Client: The target is a guanylate cyclase domain-containing protein from Pseudomonadota: MSMLAVNRLTPDGEDADRQFRSHAPLDRFDPTRTNVSPSIRKAITEVSAIEAIVLTVDIRRSSCVLKESIDIPQYAKILDDFVAEFRTVLHYHGGWFDKFTGDGFICYWLVENPFTDHMDTVLDFCCSVMDNFRTYYYPAFVANMRNEPEGIGLSIGVDAGPCYLTPIVGDLTIIGSPIVGAVRMCDSCPPYHLLLNAYPGSRLMEGMTEFCGRLSEDLSYQVERKSVASKEYPQGQLAYAVEFFRKGQRLFF

The starting minibinder is: MKKLKYFLKNYLKYFLRLLKKMFKKFIKRGNVGEFKDFFSPSLKIFSKHVKNFKELEKKRERRR

Co-folded model of the target and the binder:
Amino acid sequence: MSMLAVNRLTPDGEDADRQFRSHAPLDRFDPTRTNVSPSIRKAITEVSAIEAIVLTVDIRRSSCVLKESIDIPQYAKILDDFVAEFRTVLHYHGGWFDKFTGDGFICYWLVENPFTDHMDTVLDFCCSVMDNFRTYYYPAFVANMRNEPEGIGLSIGVDAGPCYLTPIVGDLTIIGSPIVGAVRMCDSCPPYHLLLNAYPGSRLMEGMTEFCGRLSEDLSYQVERKSVASKEYPQGQLAYAVEFFRKGQRLFF
Amino acid sequence: MKKLKYFLKNYLKYFLRLLKKMFKKFIKRGNVGEFKDFFSPSLKIFSKHVKNFKELEKKRERRR
């Protein structure tokens, strides 16, 4: 068994020696979060509620990307690179990685500051990964495909609320209704959109409103409130839809 | 050739935006060392992606 098998493309950028750190249990689960505040560390230890902002990020049409790939090993390499870079960008934005789901990601921020400060960080992350996917990974996937179908892009669903962090089979796992809510938002989300499970008076509503009040120097977006139907909420949930695009960007071709 | 030029333009813009964002973040903290720890690995990733995309476009052009 190799104790030195280290993914050099991990989000924290740390190399080979990470596996030799053997101190606190939290270090084992997420070494980049070893300086978590005492209150968060206590909440993890006691499995008590921590407010979190949860993201589900999916690649739309991912099965089509696989089916149309000419060189399957190359597809796998591009995907592996994307997962590694996603984790790196997430780390620099202070987010926690939960898991890669095969065609998507679950990640979260633990609320330790005013909620709107966390929302600014989360939304900056969303802009960064959307921009990263649009400018590199989408073209990289397509360069290895027989045909370029419509509808390939990232969809991001967002929810927030009390969650619990606990080891499950040795892996620190986030649990809570916000994960389910984020998944539902993501499932209804078009490519290059962000849907937030927001309603009047919610902290997500406040955070989104404050974000929209600032101009992005290099990025434009459209914001629309809409009702999003799902199997569990067939009458719909109120959500904010955000579409991202570059100022002055031309269509590809 | 046209897709490569478009890629280089857009990906460079993305990379510069990321650097600007992180520079602002680390300057607020007064920690130039932290920015250097971000910058060097990020530059390696950028260079790798430019190389990889050039190779993918060459493969695609040969198929057509």

Consultant: The structures and binding effects discussed here, however plausible, are computed rather than measured.

Client: What does N52→Q do to the binder?

Consultant: Computed binding goes down. N52, on helix 2, only grazes target K77 and Y136. With the longer glutamine no reliable pose emerges, which such light contacts don't explain.

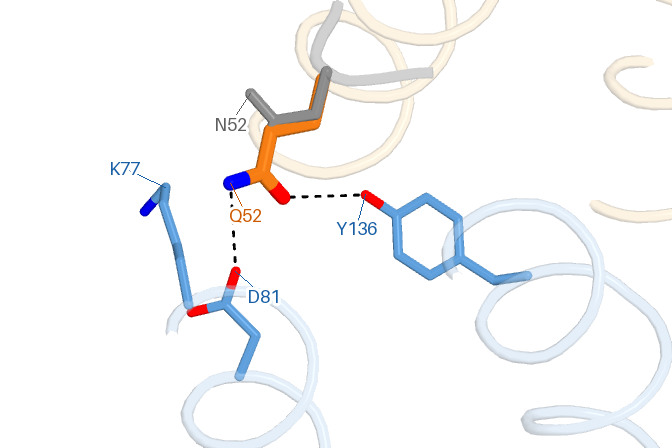
N52→Q near target K77, D81 and Y136, with the old side chain gray, the new one orange and target residues blue. Each close-up shows one of several predicted models, with close polar atoms joined by dashes; the text counts only contacts that most of the models share.

Client: What about R17→P/R60→Q/R63→V?

Consultant: This variant is predicted to be damaging, and its placement is uncertain. R17 forms a salt bridge with target D131, while R60 and R63 rest on target A143 and I70. Proline removes that bridge and may disrupt helix 1, but no swap can be blamed individually.

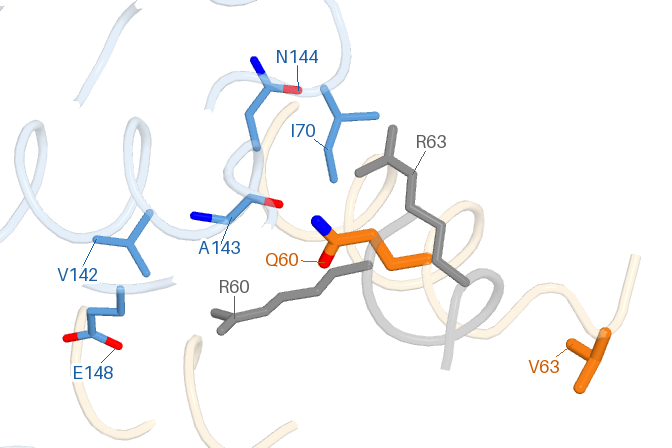
R60→Q/R63→V laid onto the earlier pose, near target I70 and A143.

Client: And K21→R?

Consultant: It is expected to enhance affinity greatly and becomes the baseline. On helix 1, lysine lies against target D124 and hydrogen-bonds to S128; arginine keeps only the bond. The pose shifts, costing binder K25 and H49 their hydrogen bonds to target Y92 and Y136, but moving binder K48 away from the like-charged target K77. That repositioning may matter, since no new contact explains the gain.

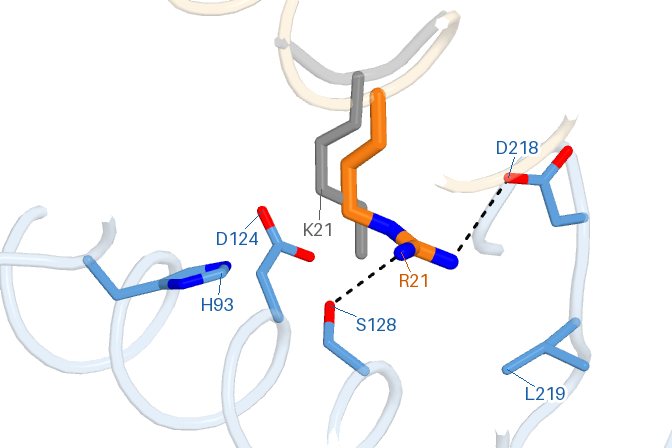
K21→R near target D124, S128 and D218.

Client: How does K54→I fare?

Consultant: Computed binding falls sharply, with no dependable pose. K54, on helix 2, has no lasting target contact, so the interface offers no explanation.

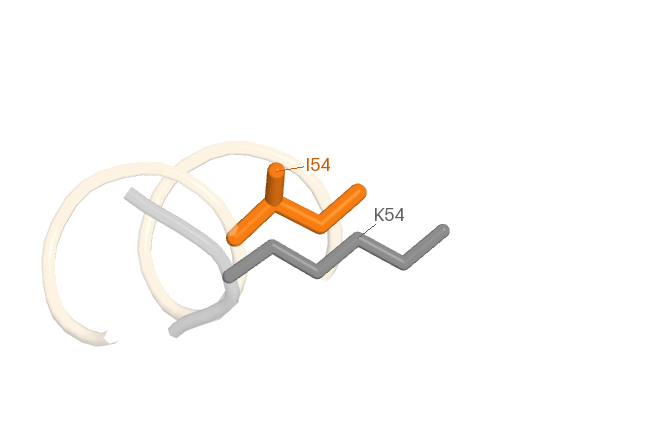
K54→I, with no target residue close enough to draw.

Client: What happens with M22→Q?

Consultant: It is predicted to be very damaging. M22, on helix 1, leans on target Y92, and the glutamine variant finds no convincing placement. This baseline may depend on that nonpolar contact.

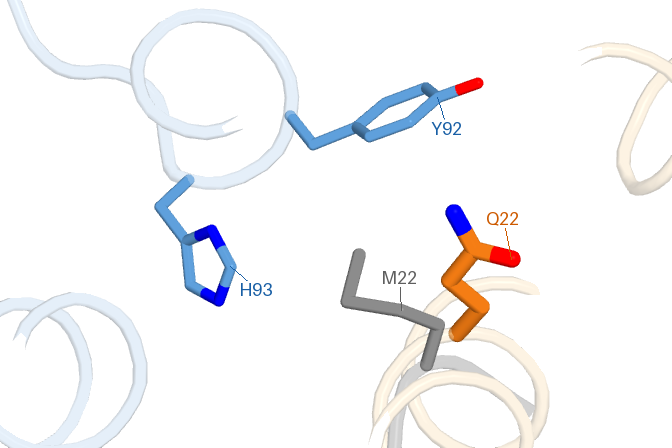
M22→Q beside target Y92 and H93.

Client: And R21→L/M22→Y/K24→L?

Consultant: Together they are expected to reduce affinity greatly, leaving the pose unresolved. Leucine cannot make R21's hydrogen bond to target S128, and tyrosine adds bulk where M22 meets target Y92. K24 has no regular partner. Either of the first two swaps could be responsible, but none is isolated.

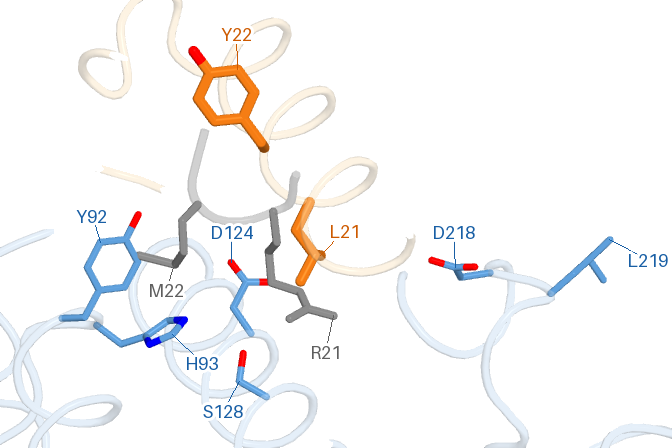
R21→L/M22→Y near target Y92, H93, D124 and S128.

Client: What does L18→P do?

Consultant: Computed binding drops steeply, and no pose is trustworthy. L18 just brushes target S128, so the likelier cause is structural: proline lacks the backbone NH needed in the middle of helix 1.

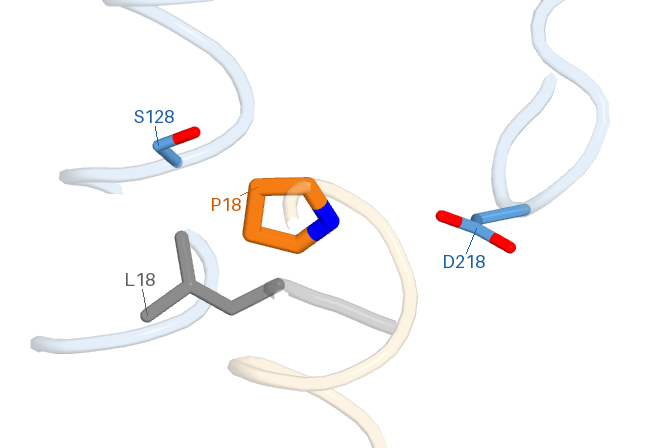
L18→P laid onto the earlier pose, near target S128 and D218.

Client: How about K20→L?

Consultant: The swap is predicted to be highly damaging, with no settled pose. K20 holds no steady contact here. Its charge may suit the nearby target E217 and D218, but that is conjecture.

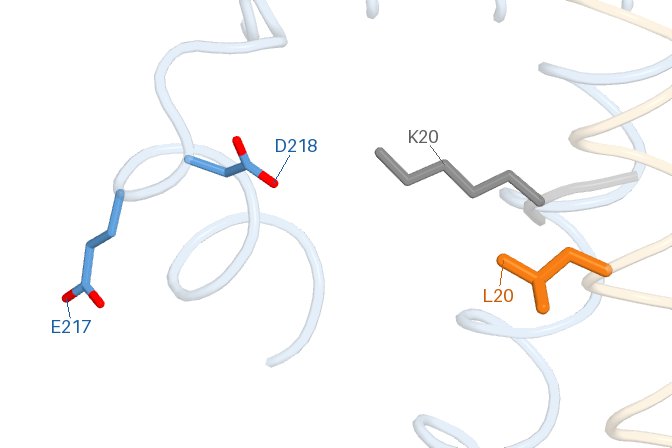
K20→L near target E217 and D218.

Client: What of Y14→F/H49→R/N52→D/F53→Y?

Consultant: Computed binding goes far down, and the binder cannot be placed reliably. Y14 lies across target D131, N132 and T135. H49 hydrogen-bonds to target E85 and Y137, N52 skims the surface, and F53 covers target P139 and A140. With so much altered, the cause stays open.

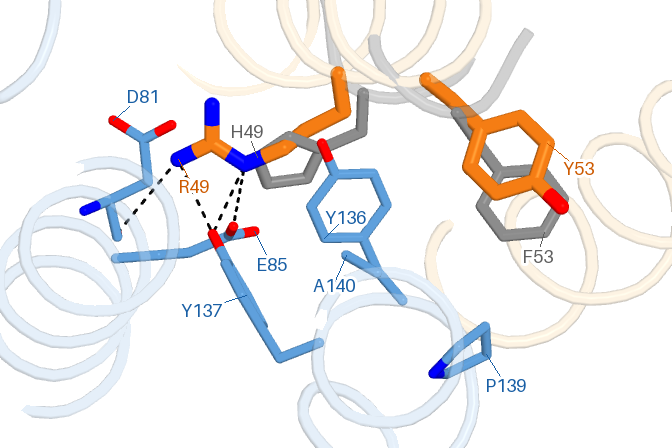
H49→R/F53→Y near target E85, Y136, Y137, P139 and A140.

Client: And K25→R?

Consultant: It is predicted to be advantageous and joins the baseline. Lysine's salt bridge to target D124 gives way to an arginine that hydrogen-bonds to the target Y92 backbone and rests on H93. Binder R21 also gains target C127 and a salt bridge to D131, while M22 reaches target H93. Arginine's broad, flat tip seems to seat helix 1 more snugly.

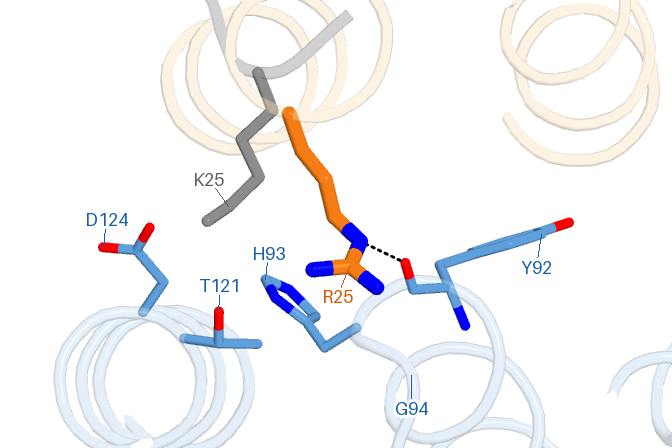
K25→R near target Y92, H93 and D124.

Client: What comes of L12→G/H49→N/N52→D?

Consultant: Computed binding goes up, and all three carry forward. Position 12 stays out of contact. N49 keeps histidine's hydrogen bond to target E85, loses the one to Y137, and bonds to Y136 through backbone. D52 turns a glancing contact into a salt bridge with target K77, though it sits near the like-charged D81. Binder I45 now meets target E85. The bridge plausibly helps, but the credit belongs to the set.

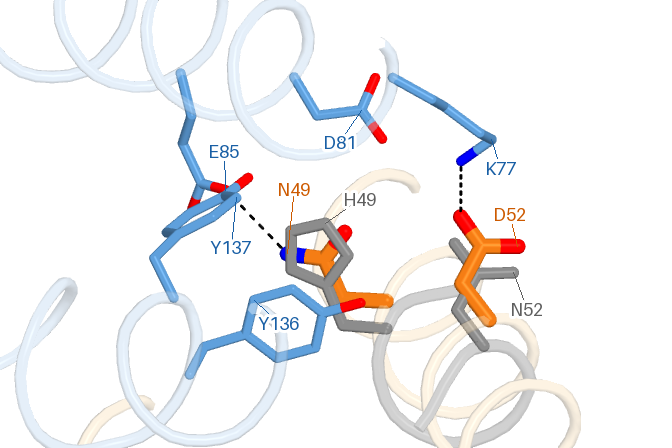
H49→N/N52→D near target K77, D81, E85 and Y136.

Client: What about F38→Y?

Consultant: It is expected to reduce affinity. Either ring on helix 2 lies against target Y92, and the hydroxyl adds no hydrogen bond. Binder M22 loses target H93 and R17 approaches the positive target R246, suggesting a less favorable seating.

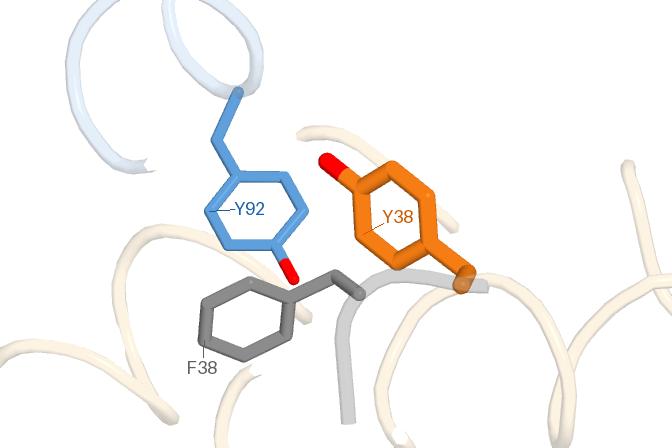
F38→Y beside target Y92.

Client: And K13→F/R21→L/R25→L/S42→H?

Consultant: The combination is predicted to be severely damaging and yields no credible pose. K13 and S42 make little or no contact. Leucines, however, cannot supply R21's hydrogen bond to target S128 or R25's to target T121 and the Y92 backbone. Those losses are the likeliest cause, though unproven.

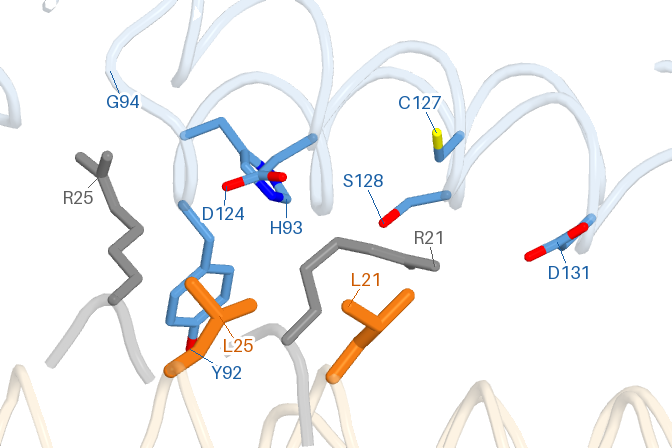
R21→L/R25→L near target Y92, H93, D124 and S128.

Client: How does K24→R/V32→I/P41→V/R62→A fare?

Consultant: Computed binding rises, making this the baseline. V41 presses on target Y92, which proline hardly reached, and may also steady helix 2. Binder D37 gains a hydrogen bond to Y92, and R63 one to the target A143 backbone. Positions 32 and 62 stay clear, while R24 comes near the like-charged target R214, so not every swap need be helping.

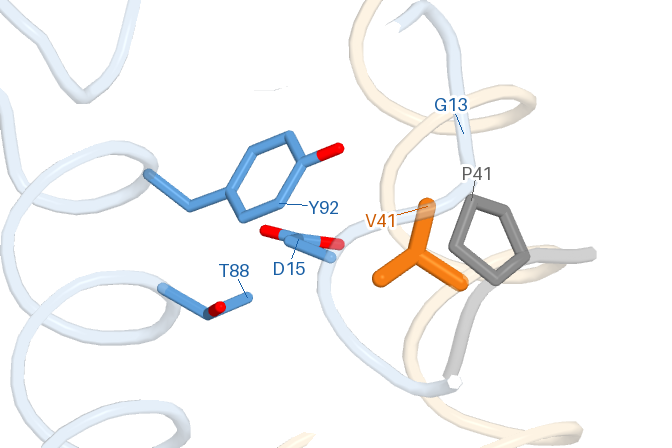
P41→V near target T88 and Y92.

Client: What does N10→H do?

Consultant: It is expected to reduce affinity markedly, with the pose left in doubt. N10, on helix 1, scarcely meets target T135. A ring might crowd that edge, but the contacts don't establish it.

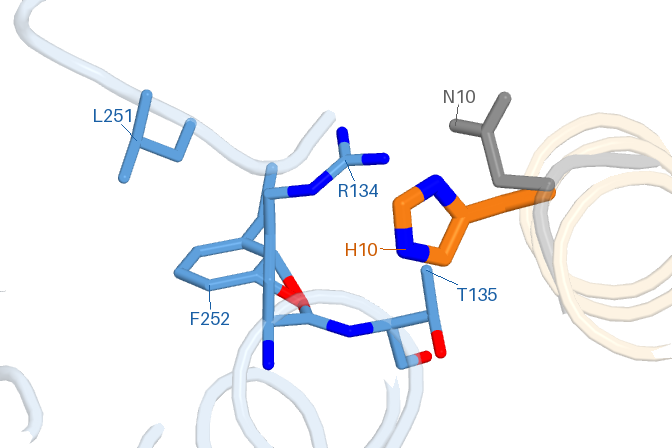
N10→H laid onto the earlier pose, near target R134 and T135.

Client: And R24→S/I45→K/N49→R/L56→Q?

Consultant: Computed binding goes down substantially. S24 removes the proximity to target R214, K45 forms a salt bridge with target E85, and R49 bridges to both D81 and E85. Yet Q56, while hydrogen-bonding to target Q74, gives up leucine's packing on I78 and A140, and binder D37 and V41 lose their hydrogen bond and packing with target Y92. The added salt bridges apparently cannot compensate for the lost fit.

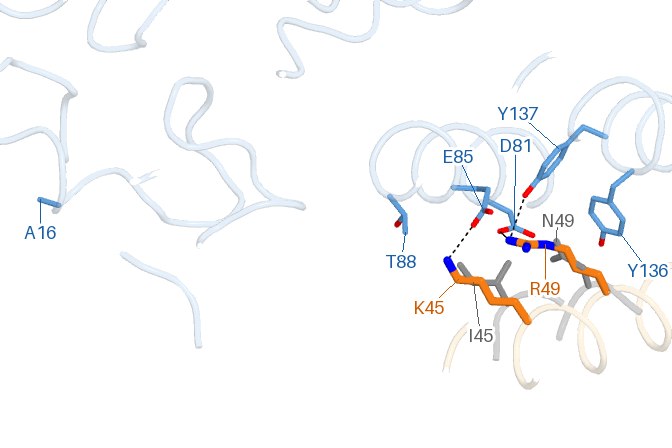
I45→K/N49→R near target D81, E85, Y136 and Y137.

Client: How about R17→F?

Consultant: It is predicted to be strongly damaging, and no clear pose remains. R17 pairs with target D131 and lies along D218 and L219. Phenylalanine offers bulk without charge, probably a poor match for this acidic patch.

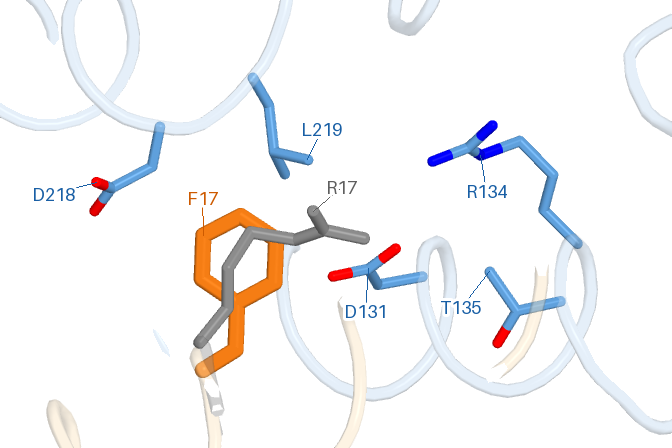
R17→F laid onto the earlier pose, near target D131, D218 and L219.

Client: What does M22→Q do on this baseline?

Consultant: It is predicted to be tolerated, with essentially no change, so M22 stays. Methionine packs against target Y92 and H93; glutamine stays against H93 and hydrogen-bonds to it and to the Y92 backbone, while binder R25 loses its bond to target T121. The same swap was very damaging earlier, so the contacts since gained around Y92 may make this position more forgiving.

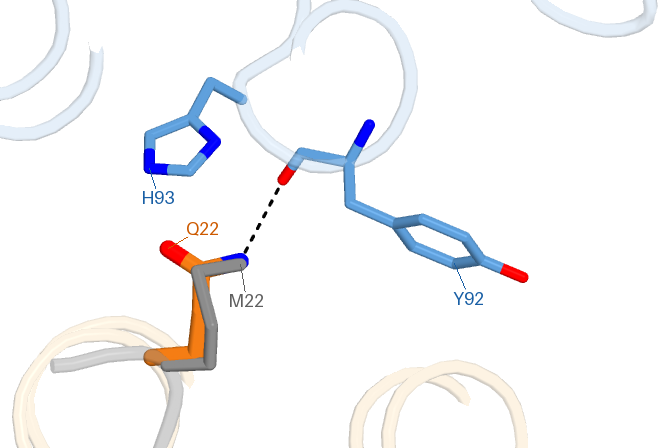
M22→Q beside target Y92 and H93.

Client: Which design comes out best?

Consultant: It carries L12→G/K21→R/K24→R/K25→R/V32→I/P41→V/H49→N/N52→D/R62→A, and is predicted to bind far better than the start, with a confidently modelled interface: MKKLKYFLKNYGKYFLRLLKRMFRRFIKRGNIGEFKDFFSVSLKIFSKNVKDFKELEKKREARR

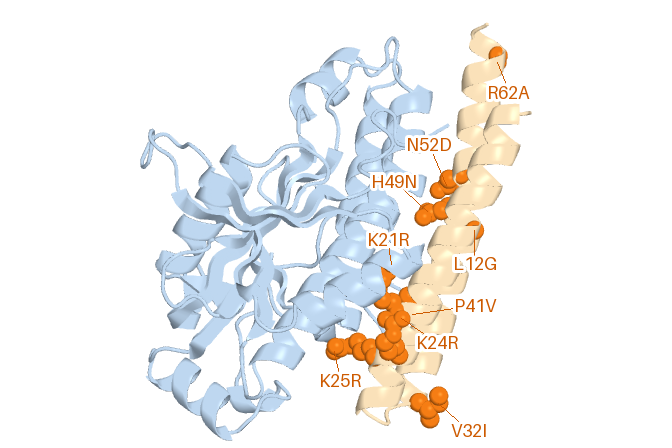
The whole final complex, with the target pale blue, the binder pale orange and side chains that differ from the start as orange spheres.

Client: So what does this target want from a binder?

Consultant: On helix 1, the predictions favor arginines at 17 and 21 facing target D131 and S128, and another at 25 reaching target T121 and the Y92 backbone. K20 ends up paired with target D218, and aromatic F7, Y11 and Y14 cover the target from D131 to Y136.

Target Y92 is best surrounded by nonpolar side chains, here M22, F26, F38 and V41, with D37 adding a hydrogen bond. Further along helix 2, the favored design has a compact polar N49 at target E85, acidic D52 at K77, and hydrophobic F53 and L56 over I78, P139 and A140. Several of these were changed only in groups or never, so their individual value is less certain.

The predictions argue against prolines within helix 1, hydrophobic replacements for its interface arginines, tyrosine at 38, and trading packing for extra salt bridges. Even positions with little contact, such as 10 and 54, are not automatically free to change.